Designing a minibinder against a pyridoxamine 5'-phosphate oxidase family protein

The target was a pyridoxamine 5'-phosphate oxidase family protein from Actinomycetota, and the site was a patch of its strands and adjoining loops. All structures and binding outcomes here were computed, with none measured experimentally.

Target sequence: MPPAPTLVAEATRRSGVVWVGSPTAAPTLVWHLWHDDAVYVVCGGSEQSLPALGPTATVTVRSKSGSRVVDWAASVHRVEPGTERWVEVAPLLAAARLNAADAAGLIARWATSSTVLRLSPTGVV

Starting binder, 73 residues: SESEAEGWEILWMMAEQFEKLQRGELDPADFRRLEQKARKFLEDNADADADESREILRRIIRVNLAQLERLAQ

Folding the sequences together gives this model.
Amino acid sequence: MPPAPTLVAEATRRSGVVWVGSPTAAPTLVWHLWHDDAVYVVCGGSEQSLPALGPTATVTVRSKSGSRVVDWAASVHRVEPGTERWVEVAPLLAAARLNAADAAGLIARWATSSTVLRLSPTGVV
Amino acid sequence: SESEAEGWEILWMMAEQFEKLQRGELDPADFRRLEQKARKFLEDNADADADESREILRRIIRVNLAQLERLAQ
Repeated sequence: MPPAPTLVAEATRRSGVVWVGSPTAAPTLVWHLWHDDAVYVVCGGSEQSLPALGPTATVTVRSKSGSRVVDWAASVHRVEPGTERWVEVAPLLAAARLNAADAAGLIARWATSSTVLRLSPTGVV
Repeated sequence: SESEAEGWEILWMMAEQFEKLQRGELDPADFRRLEQKARKFLEDNADADADESREILRRIIRVNLAQLERLAQ
């Protein structure tokens, strides 16, 4: 998998939130984790909502210093509970979700009630 | 345009408020000011206008305001 362009990685990593959309879903603001050249989002259940995206999405990132915006195209894959990817990223997602009163139970609730998506860059739009 | 710039400003405010919400640092007064500004924008820029940029901004603002209000409860 080719590495993400530096601009995509830097803008996305530095922002606490991004907009995620698709041809069928209006851009929706989500908190995310930038890890291993991809965006990870946990959504659904009691977490933030994200409309169904299908196999592709557009991620929009706005710089804090101005109106500059990076839109980048992504392929969308679900991270299934119990997989190696899940074991690797679920703790990172939990750590990114600060102030959790029951951080130990959060991952278990995600496995049954939420969806974790991986959005990997395919190009800048 | 001045309306387009205001729409982008509202989207920026939404992103900032969402970050604060995630950190447990949301100030209710600041959030209410965002809500008021967003609703006024939606009223002032109704769909009768053929300006596609403002229509797109209205849709994004409407969807994300509803989500923020739900999460902030």

The target's strands offered the nonpolar side chains V17, W19, L29, V30 and W31, while its loops supplied polar Q48 and S49 and positively charged R62 and K64. Binder helix 1 lay across the strands and reached R62. Helix 3 ran from target P27 to Q48 and S49. Each design was built on the running best, and its swaps were carried forward only where stated.

Design 1. Owing to R23K, the modelled complex became neither clearly stronger nor weaker. The binder's arginine on helix 1 had no lasting partner, and lysine only grazed target L98, so exchanging one positive side chain for another probably disturbed little.

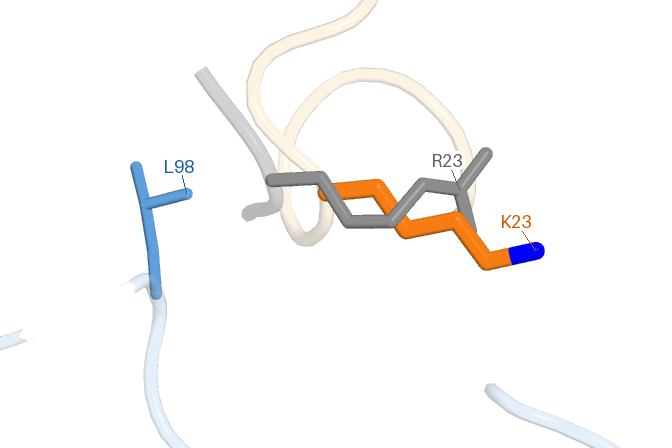
R23K near target L98, with the old side chain gray, the new one orange and the target blue. Dashes in these pictures mark polar contacts in a single prediction; only those that persist from model to model count as bonds in the text.

Design 2. Predicted binding strength for the N64I variant was far lower than for the running best. On helix 3, binder N64 had hydrogen-bonded to the backbone of target P27 and L29 and rested against T28. Isoleucine's side chain cannot make such bonds, which may explain why the variant could not be placed reliably.

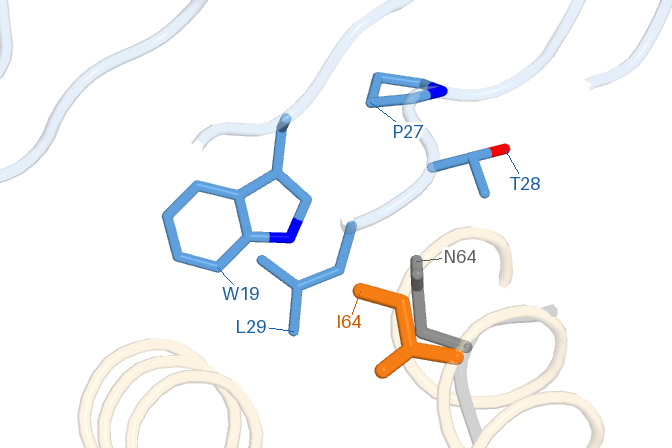
N64I overlaid on the earlier pose, with target W19, P27, T28 and L29.

Design 3. In our computational screen, Q22E was predicted to weaken binding greatly. Binder Q22, on helix 1, had leaned on target W31, whereas the variant found no convincing binding mode. Glutamate has nearly the same shape, suggesting that negative charge was poorly tolerated beside that aromatic ring.

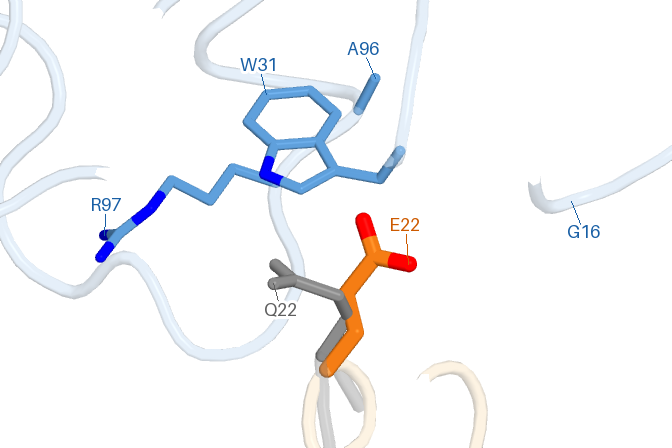
Q22E with target G16, W31, A96 and R97.

Design 4. The short version for E19R: worse predicted binding. Arginine kept this helix 1 position against target V17 but lost glutamate's contact with G16, including a backbone hydrogen bond. Positive charge near target K64 may also have hurt. New contacts elsewhere, with target S65 and A26, did not compensate.

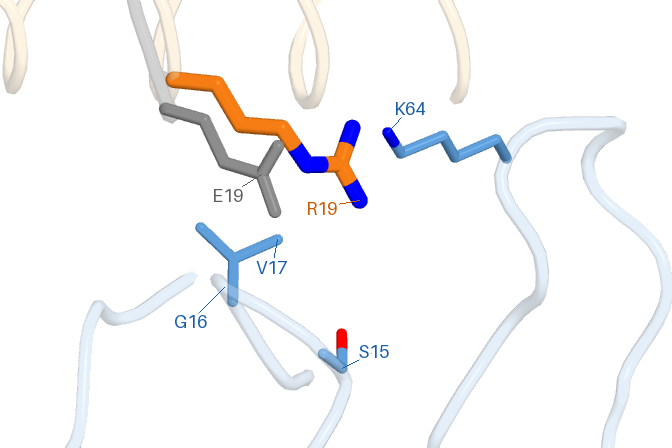
E19R with target S15, G16, V17 and K64.

Design 5. As long as I60E was included, the binder was expected to underperform the running best. Glutamate stayed against target P27, as isoleucine had, and added a salt bridge to R62. Possibly the cost of stripping water from a charge at this helix 3 position exceeded what the bridge returned.

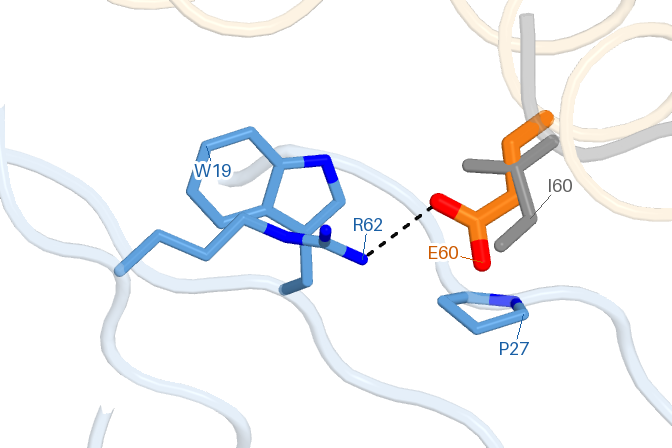
I60E with target W19, P27 and R62.

Design 6. As a result of Q67N, predicted affinity decreased. From helix 3, glutamine had hydrogen-bonded to both the backbone and side chain of target S49. Asparagine only brushed T28 and S49. It carries the same amide on a chain one carbon shorter, so reach seemed to matter.

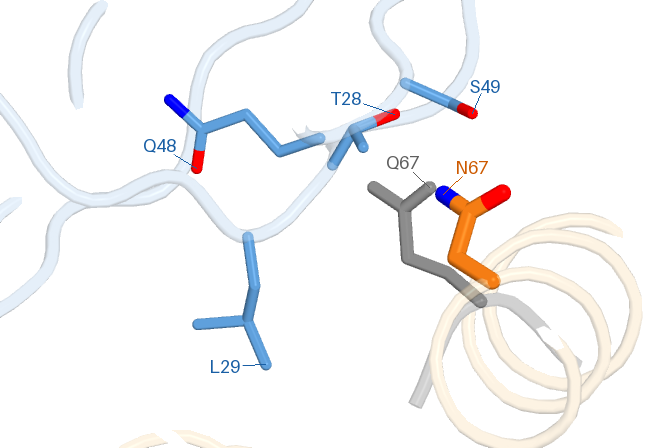
Q67N with target T28, L29, Q48 and S49.

Design 7. Owing to L71Y, the modelled complex weakened. Near the end of helix 3, tyrosine preserved leucine's packing against target Q48 and added a hydrogen bond to its backbone, while binder R70 gained another to target G45. These contacts did not explain the decline.

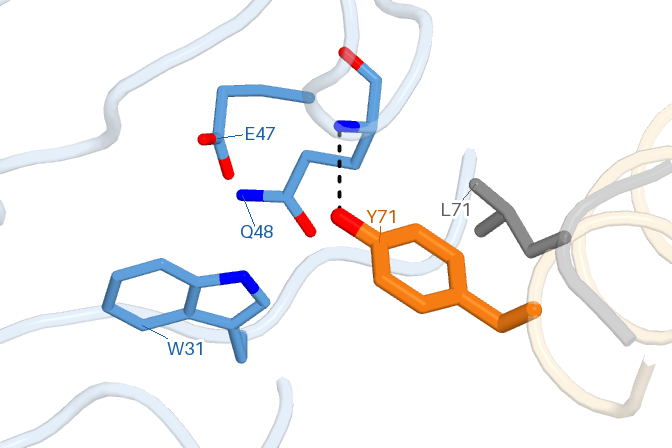
L71Y with target W31, E47 and Q48.

Design 8. Computed binding strength for the Q67K variant fell far below that of the running best. No trustworthy arrangement emerged. Lysine is long enough, but it is charged and cannot accept hydrogen bonds, so it probably could not replace glutamine's amide at target S49.

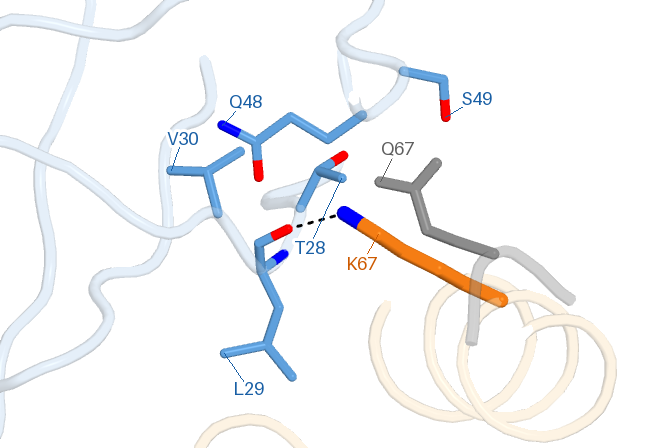
Q67K with target T28, L29, V30, Q48 and S49.

Design 9. In our screen, Q22D was predicted to weaken binding sharply. Where glutamine had met target W31, aspartate left the binder's placement uncertain. Both acids had now behaved alike, pointing to charge more than length.

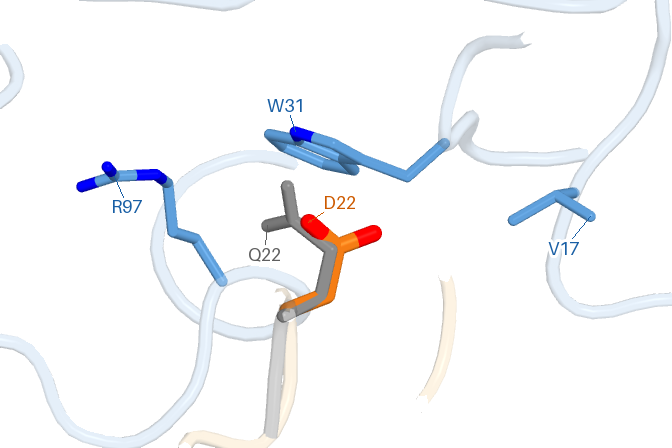
Q22D superimposed on the earlier pose, with target V17, W31 and R97.

Design 10. The short version for Q22R, R23K and L71E together: much worse predicted binding. Binder R22 kept the contact with target W31, reached L98 and hydrogen-bonded to the A96 backbone, while binder K23 skimmed L98. However, binder E71 nearly let go of target Q48, and Q67 lost its bond to the target's S49 backbone. R23K alone had been neutral, so suspicion fell on the other swaps, whose effects could not be separated.

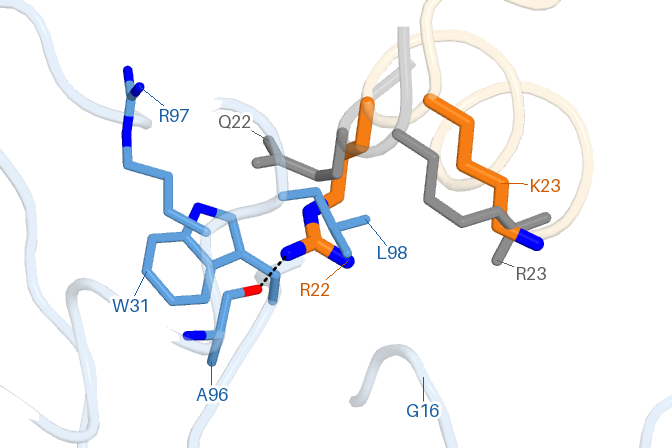
Q22R and R23K with target W31, A96, R97 and L98.

Design 11. With A15E included, the binder was expected to outbind the running best, and the swap was kept. Alanine on helix 1 had sat against target W19 and L29. The longer glutamate reached V17 and R62, and binder R59 gained contact with target A26. An acid near positively charged R62 plausibly accounted for the gain.

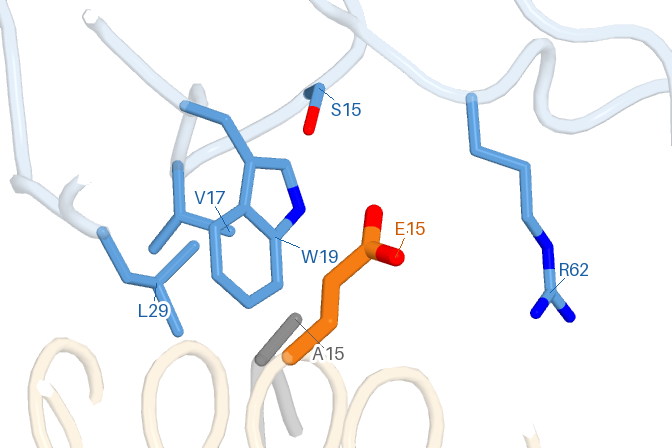
A15E with target V17, W19, L29 and R62.

Design 12. As a result of L21P, predicted affinity dropped steeply. Neither residue made a persistent target contact, yet hydrogen bonds vanished between binder E19 and target G16 and between binder R70 and target S49. Proline interrupts a helix's backbone bonding, so it probably distorted helix 1.

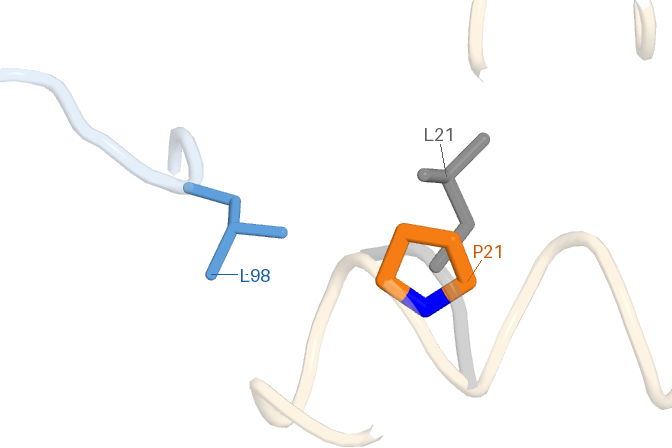
L21P with target L98.

Design 13. Owing to Q22M, the modelled complex strengthened, and the swap joined A15E in the running best. Both side chains lay against target W31. Methionine's flexible, nonpolar chain may have suited the tryptophan ring better than an amide did.

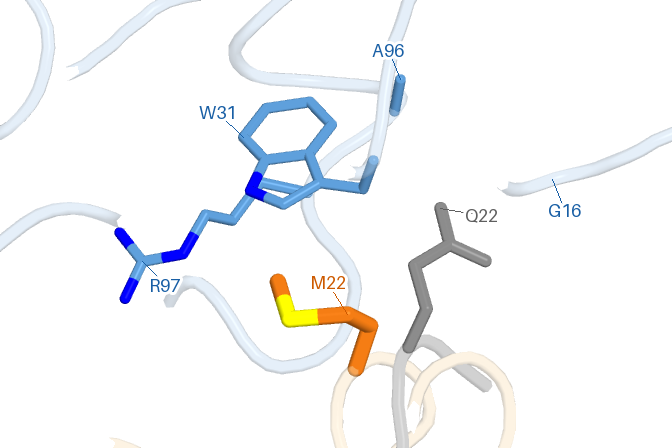
Q22M with target G16, W31, A96 and R97.

Design 14. Predicted binding strength for the I60F variant was lower than for the running best. Isoleucine by now touched target W19 and P27, whereas phenylalanine touched A26 and P27. Binder E15 left target V17, and binder Q67 and R70 lost hydrogen bonds to target S49, although new bonds formed to target S15 and L29. The bulky ring may have shifted the binder's seating.

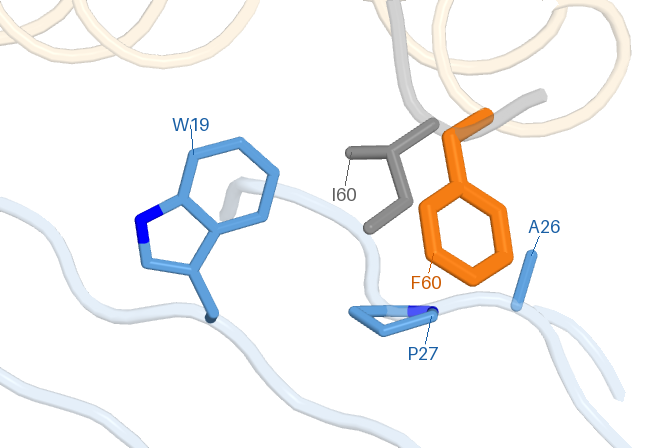
I60F with target W19, A26 and P27.

Design 15. In our screen, W12D, F18M and E52P together were predicted to strengthen binding, and all were carried forward. Binder D12 replaced tryptophan's packing against target R62 with a salt bridge. Binder M18 held target V17 and L29 but gave up V30, while position 52 had no stable target contact before or after. Binder N64 gained contact with target T28, and hydrogen bonds from binder E19 to target G16 and from Q67 to the S49 side chain disappeared. The salt bridge was an appealing explanation, but no swap was tested alone.

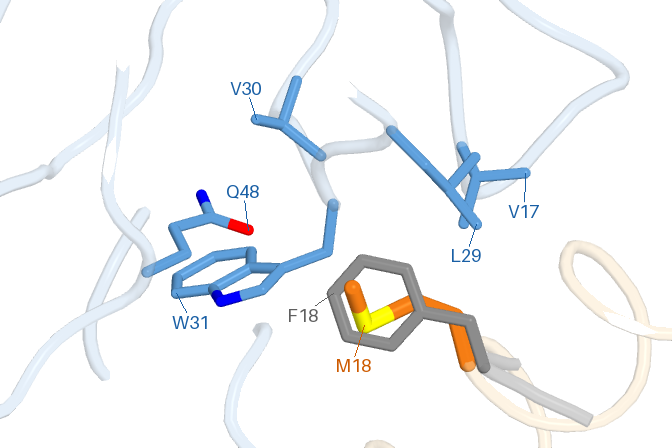
F18M with target V17, L29, V30, W31 and Q48.

Design 16. The short version for M22Q: little predicted change, so methionine stayed. Glutamine retained the contacts with target W31 and R97 and added packing and a backbone hydrogen bond at A96, while binder M18 spread onto target V30 and W31. These additions may have offset methionine's earlier advantage, suggesting that a swap's value depended on its neighbours.

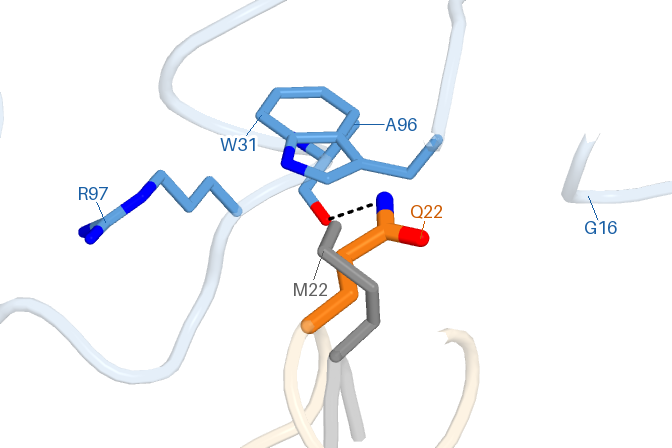
M22Q with target G16, W31, A96 and R97.

Design 17. With M14Q, I60V and Q67R included, the binder was expected to fall far short of the running best. Binder M14 had only grazed target L29, I60 had covered target W19 and P27, and Q67 had engaged target Q48 and S49. The variant had no dependable placement. Q67R resembled the damaging Q67K, but the other swaps could have contributed.

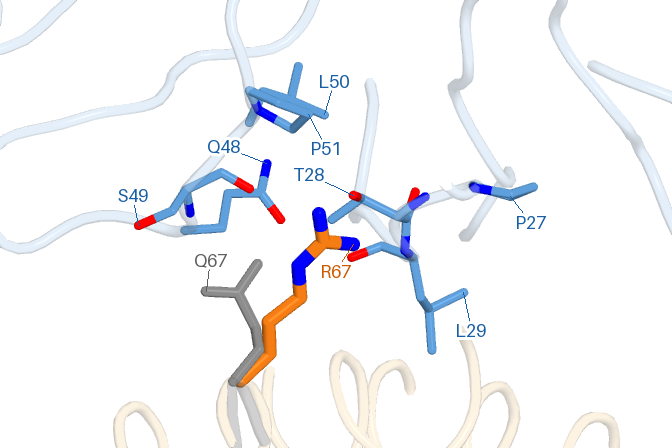
Q67R overlaid on the earlier pose, with target residues including T28, L29, Q48 and S49.

The overall best was design 15, carrying W12D, A15E, F18M, Q22M and E52P. Its interface was modelled confidently, and its predicted binding was far better than the starting binder's.

Final sequence: SESEAEGWEILDMMEEQMEKLMRGELDPADFRRLEQKARKFLEDNADADADPSREILRRIIRVNLAQLERLAQ

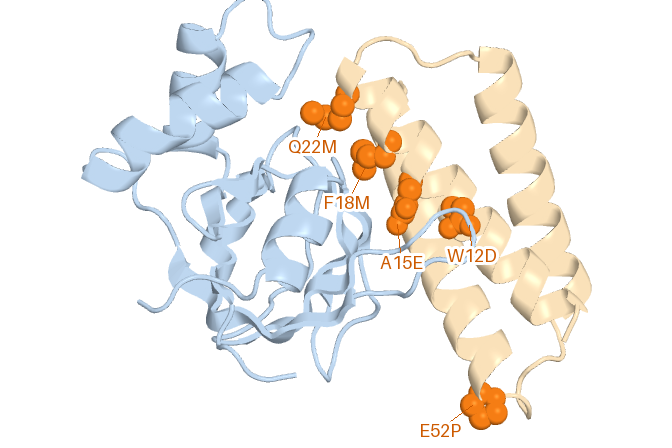
The final complex, with the target pale blue, the binder pale orange and side chains changed from the start as orange spheres.

On helix 1, the predictions favored acids facing the target's positive loop: binder D12 and E15 formed salt bridges with target R62, and binder E19 with target K64. E15 also hydrogen-bonded to target W19. Nonpolar binder L11 and M18 covered target W19, V17 and L29, while position 22 did best with uncharged methionine or glutamine against target W31.

On helix 3, they favored medium-sized aliphatic side chains at 60 and 71, against target P27 and Q48 respectively. Between these sat the amides, with binder N64 bonding to the target's P27 and L29 backbone and Q67 reaching target S49 alongside binder R70. The changes to avoid were acids at 22 or 60, arginine at 19, aromatic rings at 60 or 71, loss of the amide at 64, a shorter or positive side chain at 67, and proline at 21 within helix 1.